Substitutions in a minibinder against threonine-phosphate decarboxylase

The target was a threonine-phosphate decarboxylase from Pseudomonadota, and the binder was an 87-residue miniprotein.

Target sequence: MAPDHGGGLRAAASAWGRPPADWLDLSTGISPWSWPVPAIPTPVWQRLPEPDGLPDIARTWAGAPEQAGCLPVPGTQAVIQRLPHCLPPSRVGVPHPGYAEHAHCWRQAGHHVIPLPHDSVAPPLETLDVLVWINPNNPTGRRTPAGRLAAWHRQLAARSGLLVVDEAFIDTEPVASLATLTGSEGLLVLRSLGKFFGLAGLRAGLVFGPRALCARLDAELGPWAVSHPARWVMARALADRPWQVAQRYRLAGAAQRLADCLAHHGLPPAGGTGLFQYCPHPRAATLHGALAARGILTRHFAEPSALRFGLPGQSHDWRRLEAALRAASPDREGGEPLHHVDGPRGDC

Starting binder: MSKEEKDLYKIGALLVELDKLVKKFQKGKGSKKDKKRIKEIGKELKKVAKRYNKNQPEPGEKIHVPKEDVEDVKNPENITESSFKNF

The two are predicted to dock like this:
């Protein structure tokens, strides 16, 4: 059974009787401010991609050493789906809560998947051939310090094991990335252009790791796996350091504003990144429905019961979210708190 | 590009240049010209950030450059690893 995902506006529109255009979609962690894609030249559309400078640009961008393999991919989902086919049947640790596609795809390929607490400080590495980790974790926002991940890498590599780190949400804090260590065996790092860059529709991502493993994955994906327009855009977006720095400041401000807004309305986040806030709540399903009825689409998780909120972009989107939160809150004027969120009203 | 987007890009460009210069001092390679340029960047950052923020309709949409980062620009010898952490 395939996992659920955010971004299902057509399904939400049908379920709540509201046209797709009337929605504020906060159900993904995609930045509301996209990198400004330049006009793409006609030959980029007409010609198949050929070997280019993109891997070198990407290594420089990520701080990966020259000896690291660097593979552009048609979104990191392609890696999540195909990497399990590059390895023999393995014992694979995955975080829970986490990004459900990791566990799903390793199981589908015949591996023995072992769920681990997403906040584990000491996973049982000696029982694992592969550890998949997500840093910052989706959906919880939990961070594992880079030094700890580096130690796990060394312990796995000493036994010919593999650490896979999904860094799809790292770009608001790139100094924490393990890409700088991808010159050695036993480490694979996934980076995305879909979230921070606001380019989810481009289907563009990157793998950094051992050259031989990158070559096996490349063969598994086949020729021209990344479209020529996607490669062209990636090269330019990754090189645009001024935009990336400015974006980090803008996202940091927006993420803090969202956290404060949610806390004010009885949904103090338990964690977050520069691109989302994670709100455990015993009646998350009810809140999801109440917000959806007002055209606000969030990401709901049944177990543990939680919502994840992406960022509003425009001033009117912020006002719309705030109005919907007020309308959905049971602890407004004169009433008892219905959802039993103790404390945050007035505490901030 | 809109005028606001041009200012945002200019802020980012100044911060990228600043990071490069600060790293030269951390390696012991900073020059007198580099120190002068760092001070100029600090002045330009204040000006551009103020202009950008003046055009933002909501307080949460404003870019804030921490006061610590501005003071580090004036005294590059005092710069730490935590300075400009968003680089």
């Amino acid at each position: 059974m395939a996992p659920d995902h955010g971004g299902g506006l057509r399904a939400a529109a049908s379920a709540w009787g509201r046209p797709p255009a009337d929605w504020l979609d906060l159900s993904t962690g995609i930045s509301p401010w996209s990198w400004p894609v330049p006009a793409i030249p006609t030959p980029v559309w007409q010609r198949l991609p050929e070997p280019d400078g993109l891997p070198d640009i990407a290594r420089t961008w990520a701080g990966a050493p020259e000896q690291a393999g660097c593979l552009p991919v048609p979104g990191t989902q392609a890696v999540i789906q195909r990497l399990p086919h590059c390895l023999p049947p393995s014992r694979v640790g995955v975080p829970h809560p986490g990004y459900a596609e990791h566990a799903h795809c390793w199981r589908q390929a015949g591996h023995h998947v072992i769920p681990l607490p997403h906040d584990s400080v000491a996973p049982p590495l000696e029982t694992l051939d592969v550890l998949v980790w997500i840093n910052p974790n989706n959906p919880t926002g939990r961070r594992t310090p880079a030094g700890r991940l580096a130690a796990w890498h060394r312990q796995l590599a000493a036994r010919s094991g593999l650490l896979v780190v999904d860094e799809a949400f790292i770009d608001t804090e790139p100094v924490a990335s393990l890409a700088t260590l991808t010159g050695s065996e036993g480490l694979l790092v996934l980076r995305s252009l879909g979230k921070f860059f606001g380019l989810a529709g481009l289907r563009a991502g990157l793998v950094f790791g051992p050259r031989a493993l990158c070559a096996r994955l490349d063969a598994e994906l086949g020729p021209w796996a990344v479209s020529h327009p996607a490669r062209w855009v990636m090269a330019r977006a990754l090189a645009d350091r001024p935009w990336q720095v400015a974006q980090r400041y803008r996202l940091a401000g927006a993420a803090q504003r969202l956290a404060d807004c949610l806390a004010h309305h009885g949904l103090p986040p338990a964690g977050g990144t520069g691109l989302f806030q994670y709100c455990p709540h015993p009646r998350a399903a009810t809140l999801h429905g109440a917000l959806a009825a007002r055209g606000i689409l969030t990401r709901h998780f049944a177990e543990p019961s939680a919502l994840r909120f992406g960022l509003p972009g425009q001033s009117h989107d912020w006002r719309r979210l705030e109005a919907a939160l007020r309308a959905a809150s049971p602890d407004r004027e004169g009433g008892e708190p219905l959802h039993h969120v103790d404390g945050p009203r007035g505490d901030c | 590009m809109s005028k606001e987007e041009k200012d945002l890009y200019k802020i980012g460009a100044l911060l990228v240049e600043l990071d490069k210069l600060v790293k030269k001092f951390q390696k012991g390679k900073g020059s007198k010209k580099d120190k002068k340029r760092i001070k100029e960047i600090g002045k330009e950052l204040k000006k551009v950030a103020k202009r950008y923020n003046k055009n933002q309709p909501e307080p949460g949409e404003k870019i804030h450059v921490p006061k610590e980062d501005v003071e580090d620009v004036k005294n590059p010898e005092n710069i730490t690893e935590s300075s400009f952490k968003n680089f």

The site centred on a helical stretch of the target from R241 to R257, with D240, S315, W318 and R319 nearby. The binder met it with its first helix and a loop. All structures and effects on binding were computed, not measured. Each variant was built on the best design so far, called the parent.

1. The first variant combined G12->L and L15->I in the binder's first helix. G12 had grazed target P242, V245 and A246, while L15 had rested against V245 and Y249. Predicted binding was far weaker than the parent's, and no reliable pose emerged. Leucine may have been too large for the space glycine occupied, although the substitutions were not separated here.

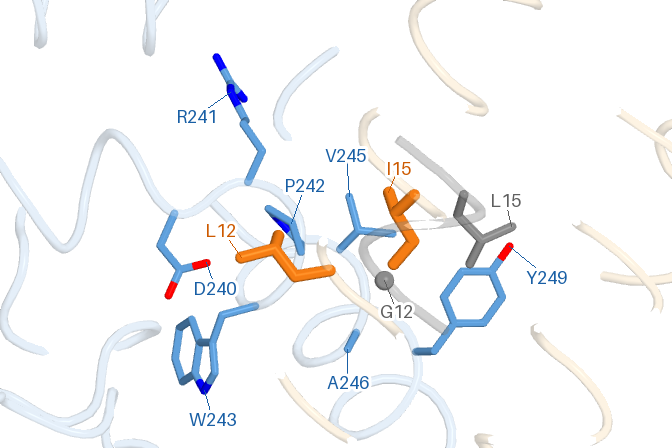
G12->L and L15->I on the parent's pose near target P242, V245, A246 and Y249, with old side chains gray, new ones orange and target residues blue. In every panel, a dashed line is a polar contact in that particular model; the description keeps to bonds found in a majority of the models.

2. Y9->F was paired with P57->Q. Binder Y9 had hydrogen-bonded to target D240 and packed against P242 and W243; P57 had skimmed S315. The pair was expected to weaken binding, and the binder could not be placed with confidence. Phenylalanine lacks the hydroxyl suited to D240, a plausible cost, but losing proline could also have loosened the loop.

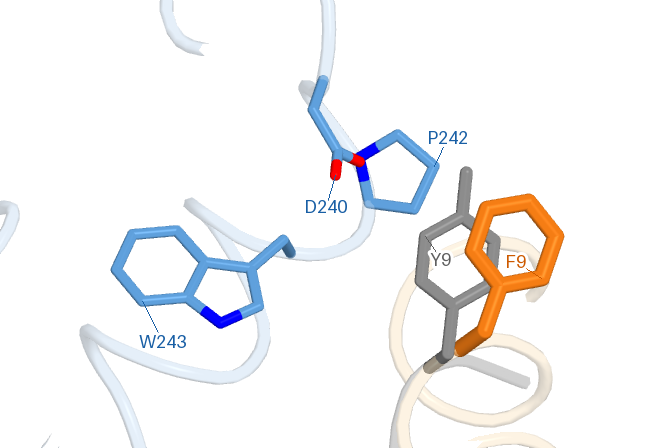
Y9->F beside target D240, P242 and W243.

3. E61->I replaced a binder loop residue that had formed a salt bridge with target R257 and a hydrogen bond with S315. According to the structural model, binding increased, and this variant became the parent. I61 lay against target Y249. Burying a hydrophobic side chain was probably worth more here than the polar bonds, for which water competes.

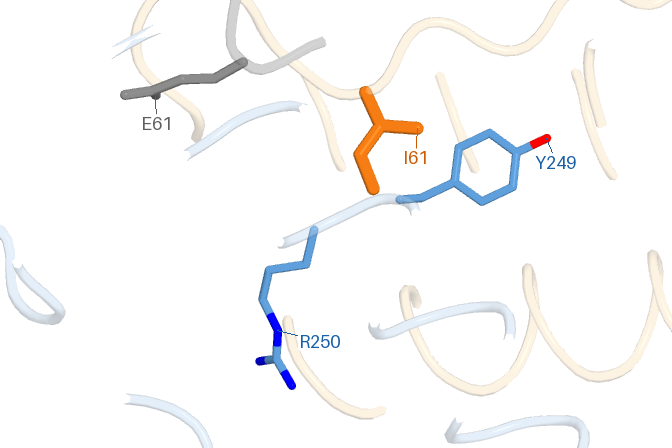
E61->I near target Y249 and R250, with the old binder overlaid on the new pose.

4. L15->I returned, now with E58->D. Binder L15 had contacted target V245 and Y249, whereas E58 had no stable partner. The variant was predicted to bind more tightly, and both substitutions were kept. I15 retained leucine's partners, D58 brushed target R319, and I61 gained contact with W318. The shorter acid may have helped seat the loop, though either change could have been responsible. Isoleucine's acceptance here cast further suspicion on G12->L in variant 1.

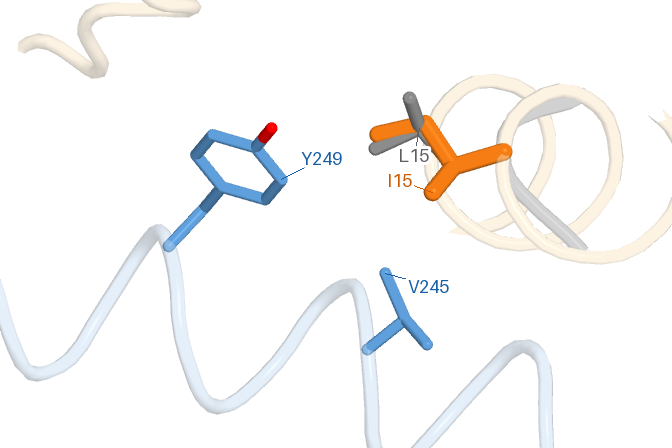
L15->I beside target V245 and Y249.

5. L8->M was combined with N86->S. Binder L8 had packed against target A246 and R250, and N86 had lightly touched R248. In the model, the pair hindered binding. M8 kept the same partners and S86 grazed Y249. However, Y9 exchanged target P242 for P36, P59 lost R257, and I61 lost G253, suggesting that one or both changes disturbed the wider fit.

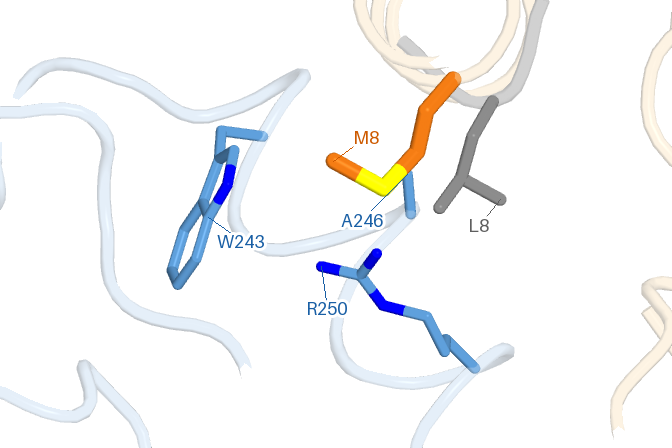
L8->M near target W243, A246 and R250.

6. Next came L8->K with F87->M. Binder L8 had leaned on target A246 and R250, and F87 on Y249. Computed binding strength fell far below the parent's, leaving no dependable pose. Lysine would bring a positive charge near R250, while methionine would remove an aromatic partner for Y249; either could have been costly.

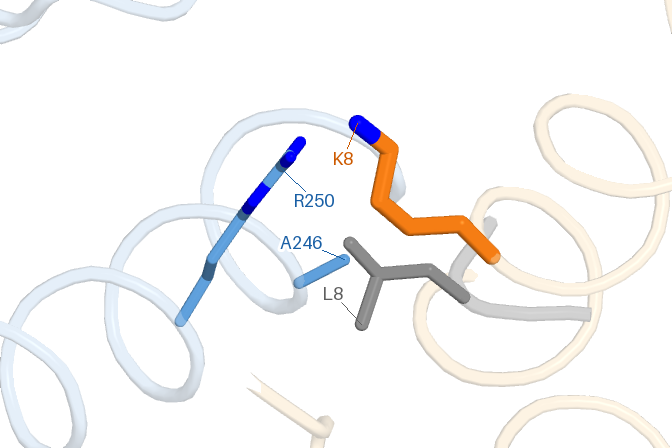
L8->K beside target A246 and R250.

7. P57->E and K62->R altered binder loop residues that had only brushed target S315 and G253, respectively. The expected effect was weaker binding. Both light contacts persisted, and D58 gained a salt bridge with target R257, but P59 lost R257 and I61 lost G253 and A254. The new ion pair apparently did not compensate for poorer loop packing.

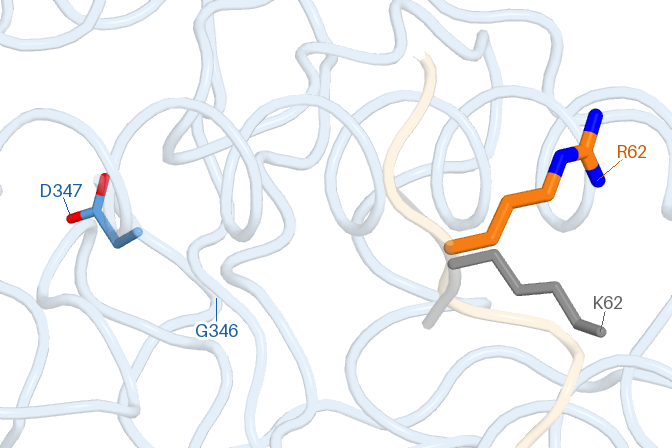
K62->R with target G346 and D347.

8. H64->N accompanied K67->T. Binder H64 had been at the fringe of target Y249, and K67 had made no lasting contact. The structural model indicated increased binding, so both were carried forward. N64 and T67 engaged the target no more than their predecessors. Elsewhere, P59 traded target R257 for W318, and I61 gained R250, so the benefit may have come indirectly through the loop's position.

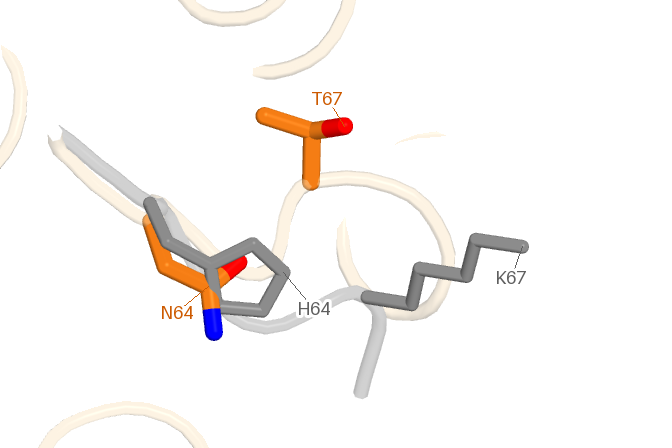
H64->N and K67->T, with no target residue close enough to draw.

9. Y9->V was made with D58->E. Binder Y9 had bonded to target D240 and covered P242 and W243, while D58 had grazed R319. This variant was predicted to bind far more loosely. V9 only skimmed P242 and A246. E58 formed a backbone hydrogen bond with target R319, D19 a salt bridge with R241, and K85 a contact with V175. These gains probably could not replace tyrosine's ring and hydroxyl, although reversing the earlier change at 58 may also have mattered.

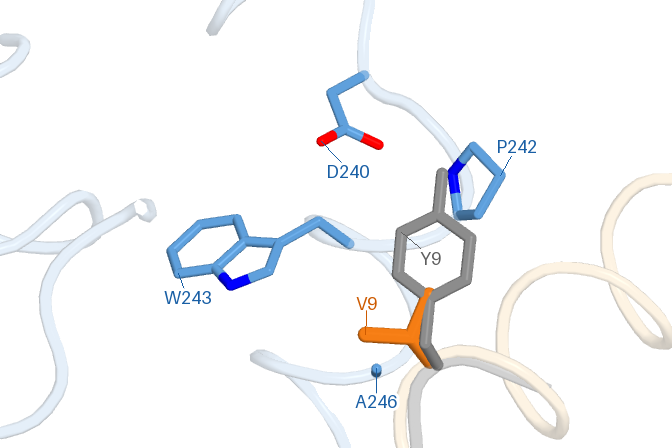
Y9->V near target D240, P242, W243 and A246.

10. A13->V was paired with K62->Q. Binder A13 had sat against target P242, and K62 had brushed G253. The pair was about neutral for predicted binding, and the parent was retained. Both contacts were unchanged, suggesting that valine fitted without adding useful packing and that lysine's charge was dispensable.

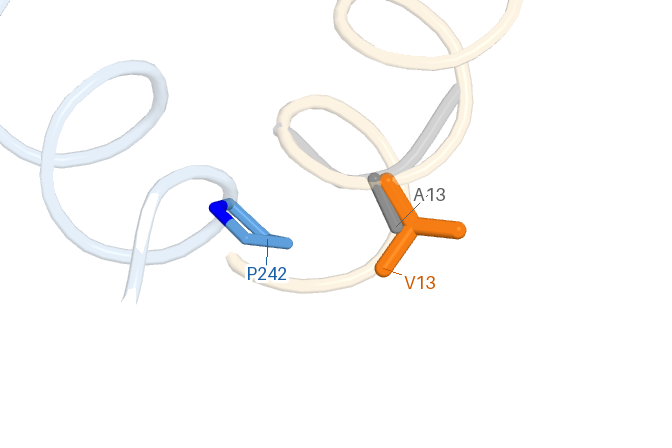
A13->V beside target P242.

11. K62->R and N64->R replaced binder residues in slight contact with target G253 and Y249, respectively. Modelled binding strength was lower than the parent's. Both arginines remained peripheral, while V16 gained packing with target V245 and P66 with Y249. These contacts did not explain the decline, though extra positive charge may have suited this arginine-rich site poorly.

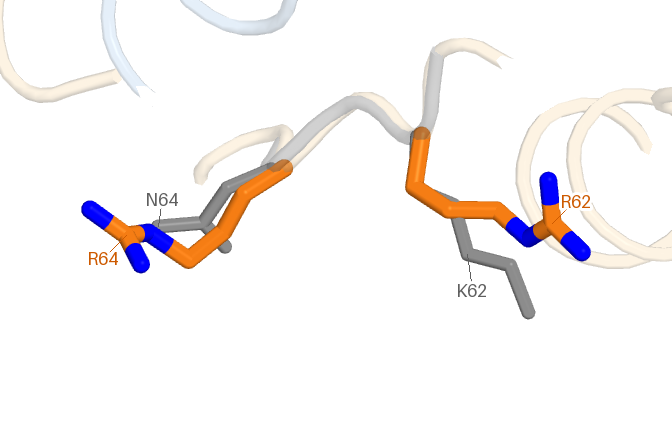
K62->R and N64->R, with no target residue within drawing range.

12. D58->Y changed a binder residue that had only just reached target R319. It was expected to weaken binding. Y58 packed against target R257 and hydrogen-bonded to D260, but neighbouring P59 lost its backbone hydrogen bond to S315 and its packing against S315 and W318. The ring seemed to win its own contacts by displacing a more valuable anchor.

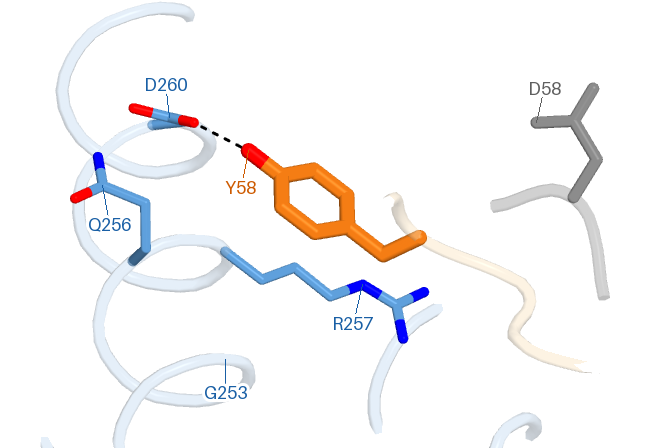
D58->Y near target G253, Q256, R257 and D260, with the old binder overlaid on the new pose.

13. D58->W was combined with I63->F. Binder D58 had skimmed target R319, and I63 had rested on Y249. According to the model, binding decreased sharply. W58 lay against A254 and R257 and F63 still met Y249, but the pose shifted and P59 again lost S315 and W318. The resemblance to variant 12 implicated bulk at 58, with phenylalanine possibly adding to the cost.

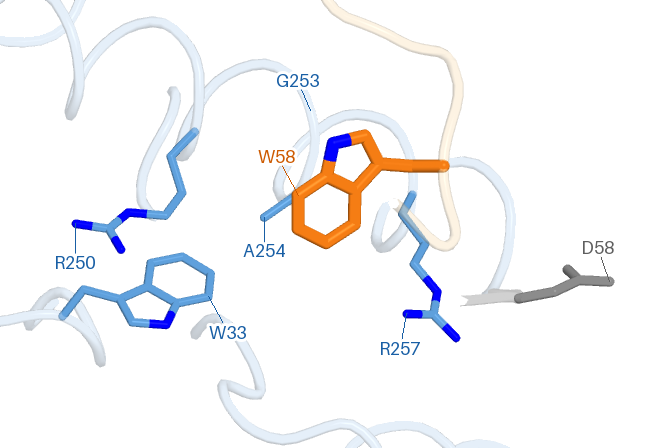
D58->W near target W33, R250, G253, A254 and R257, with the old binder overlaid on the new pose.

14. L8->W was paired with I63->V. Binder L8 had contacted target A246 and R250, and I63 had contacted Y249. The variant was predicted to bind much more loosely. W8 added Y249 to leucine's partners, whereas V63 had no steady contact. D58 gained a salt bridge with target R257 and packing against S315, but P59 lost S315 and W318. A larger helix residue, a shorter loop residue, or both may have unseated the loop.

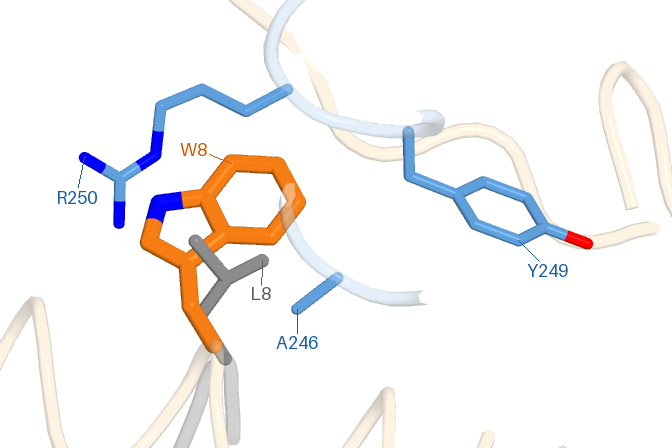
L8->W beside target A246, Y249 and R250.

The best design was variant 8, carrying L15->I, E58->D, E61->I, H64->N and K67->T. It had a confidently modelled interface and was predicted to bind far better than the starting binder.

Final binder: MSKEEKDLYKIGALIVELDKLVKKFQKGKGSKKDKKRIKEIGKELKKVAKRYNKNQPDPGIKINVPTEDVEDVKNPENITESSFKNF

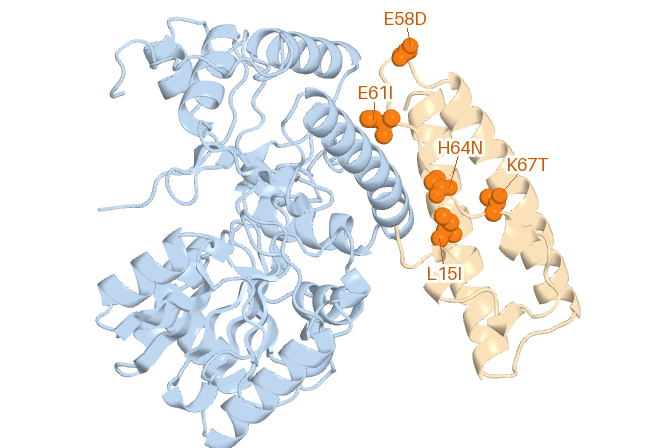
The final complex, with the target pale blue, the binder pale orange and side chains differing from the start as orange spheres.

The predictions favored a closely fitted, largely hydrophobic interface. In the binder's helix, this meant leucine at 8 against target A246 and R250, tyrosine at 9 reaching D240, P242 and W243, and probably glycine at 12. Alanine or valine at 13 and V16 met target P242, while I15 met V245 and Y249.

In the binder's loop, the predictions favored a short acid at 58, proline at 59 anchored on target S315, W318 and R319, and isoleucine at 61 among W33, R250, G253, A254 and W318. Aliphatic I63 and V65 covered target Y249, with small polar residues at 64 and 67. The clearest thing to avoid was an aromatic ring at 58. Replacing L8, Y9, P57 or I63, or placing arginine at 62, also accompanied weaker predicted binding, though only in paired substitutions. New contacts did not pay when P59 or I61 lost their hold.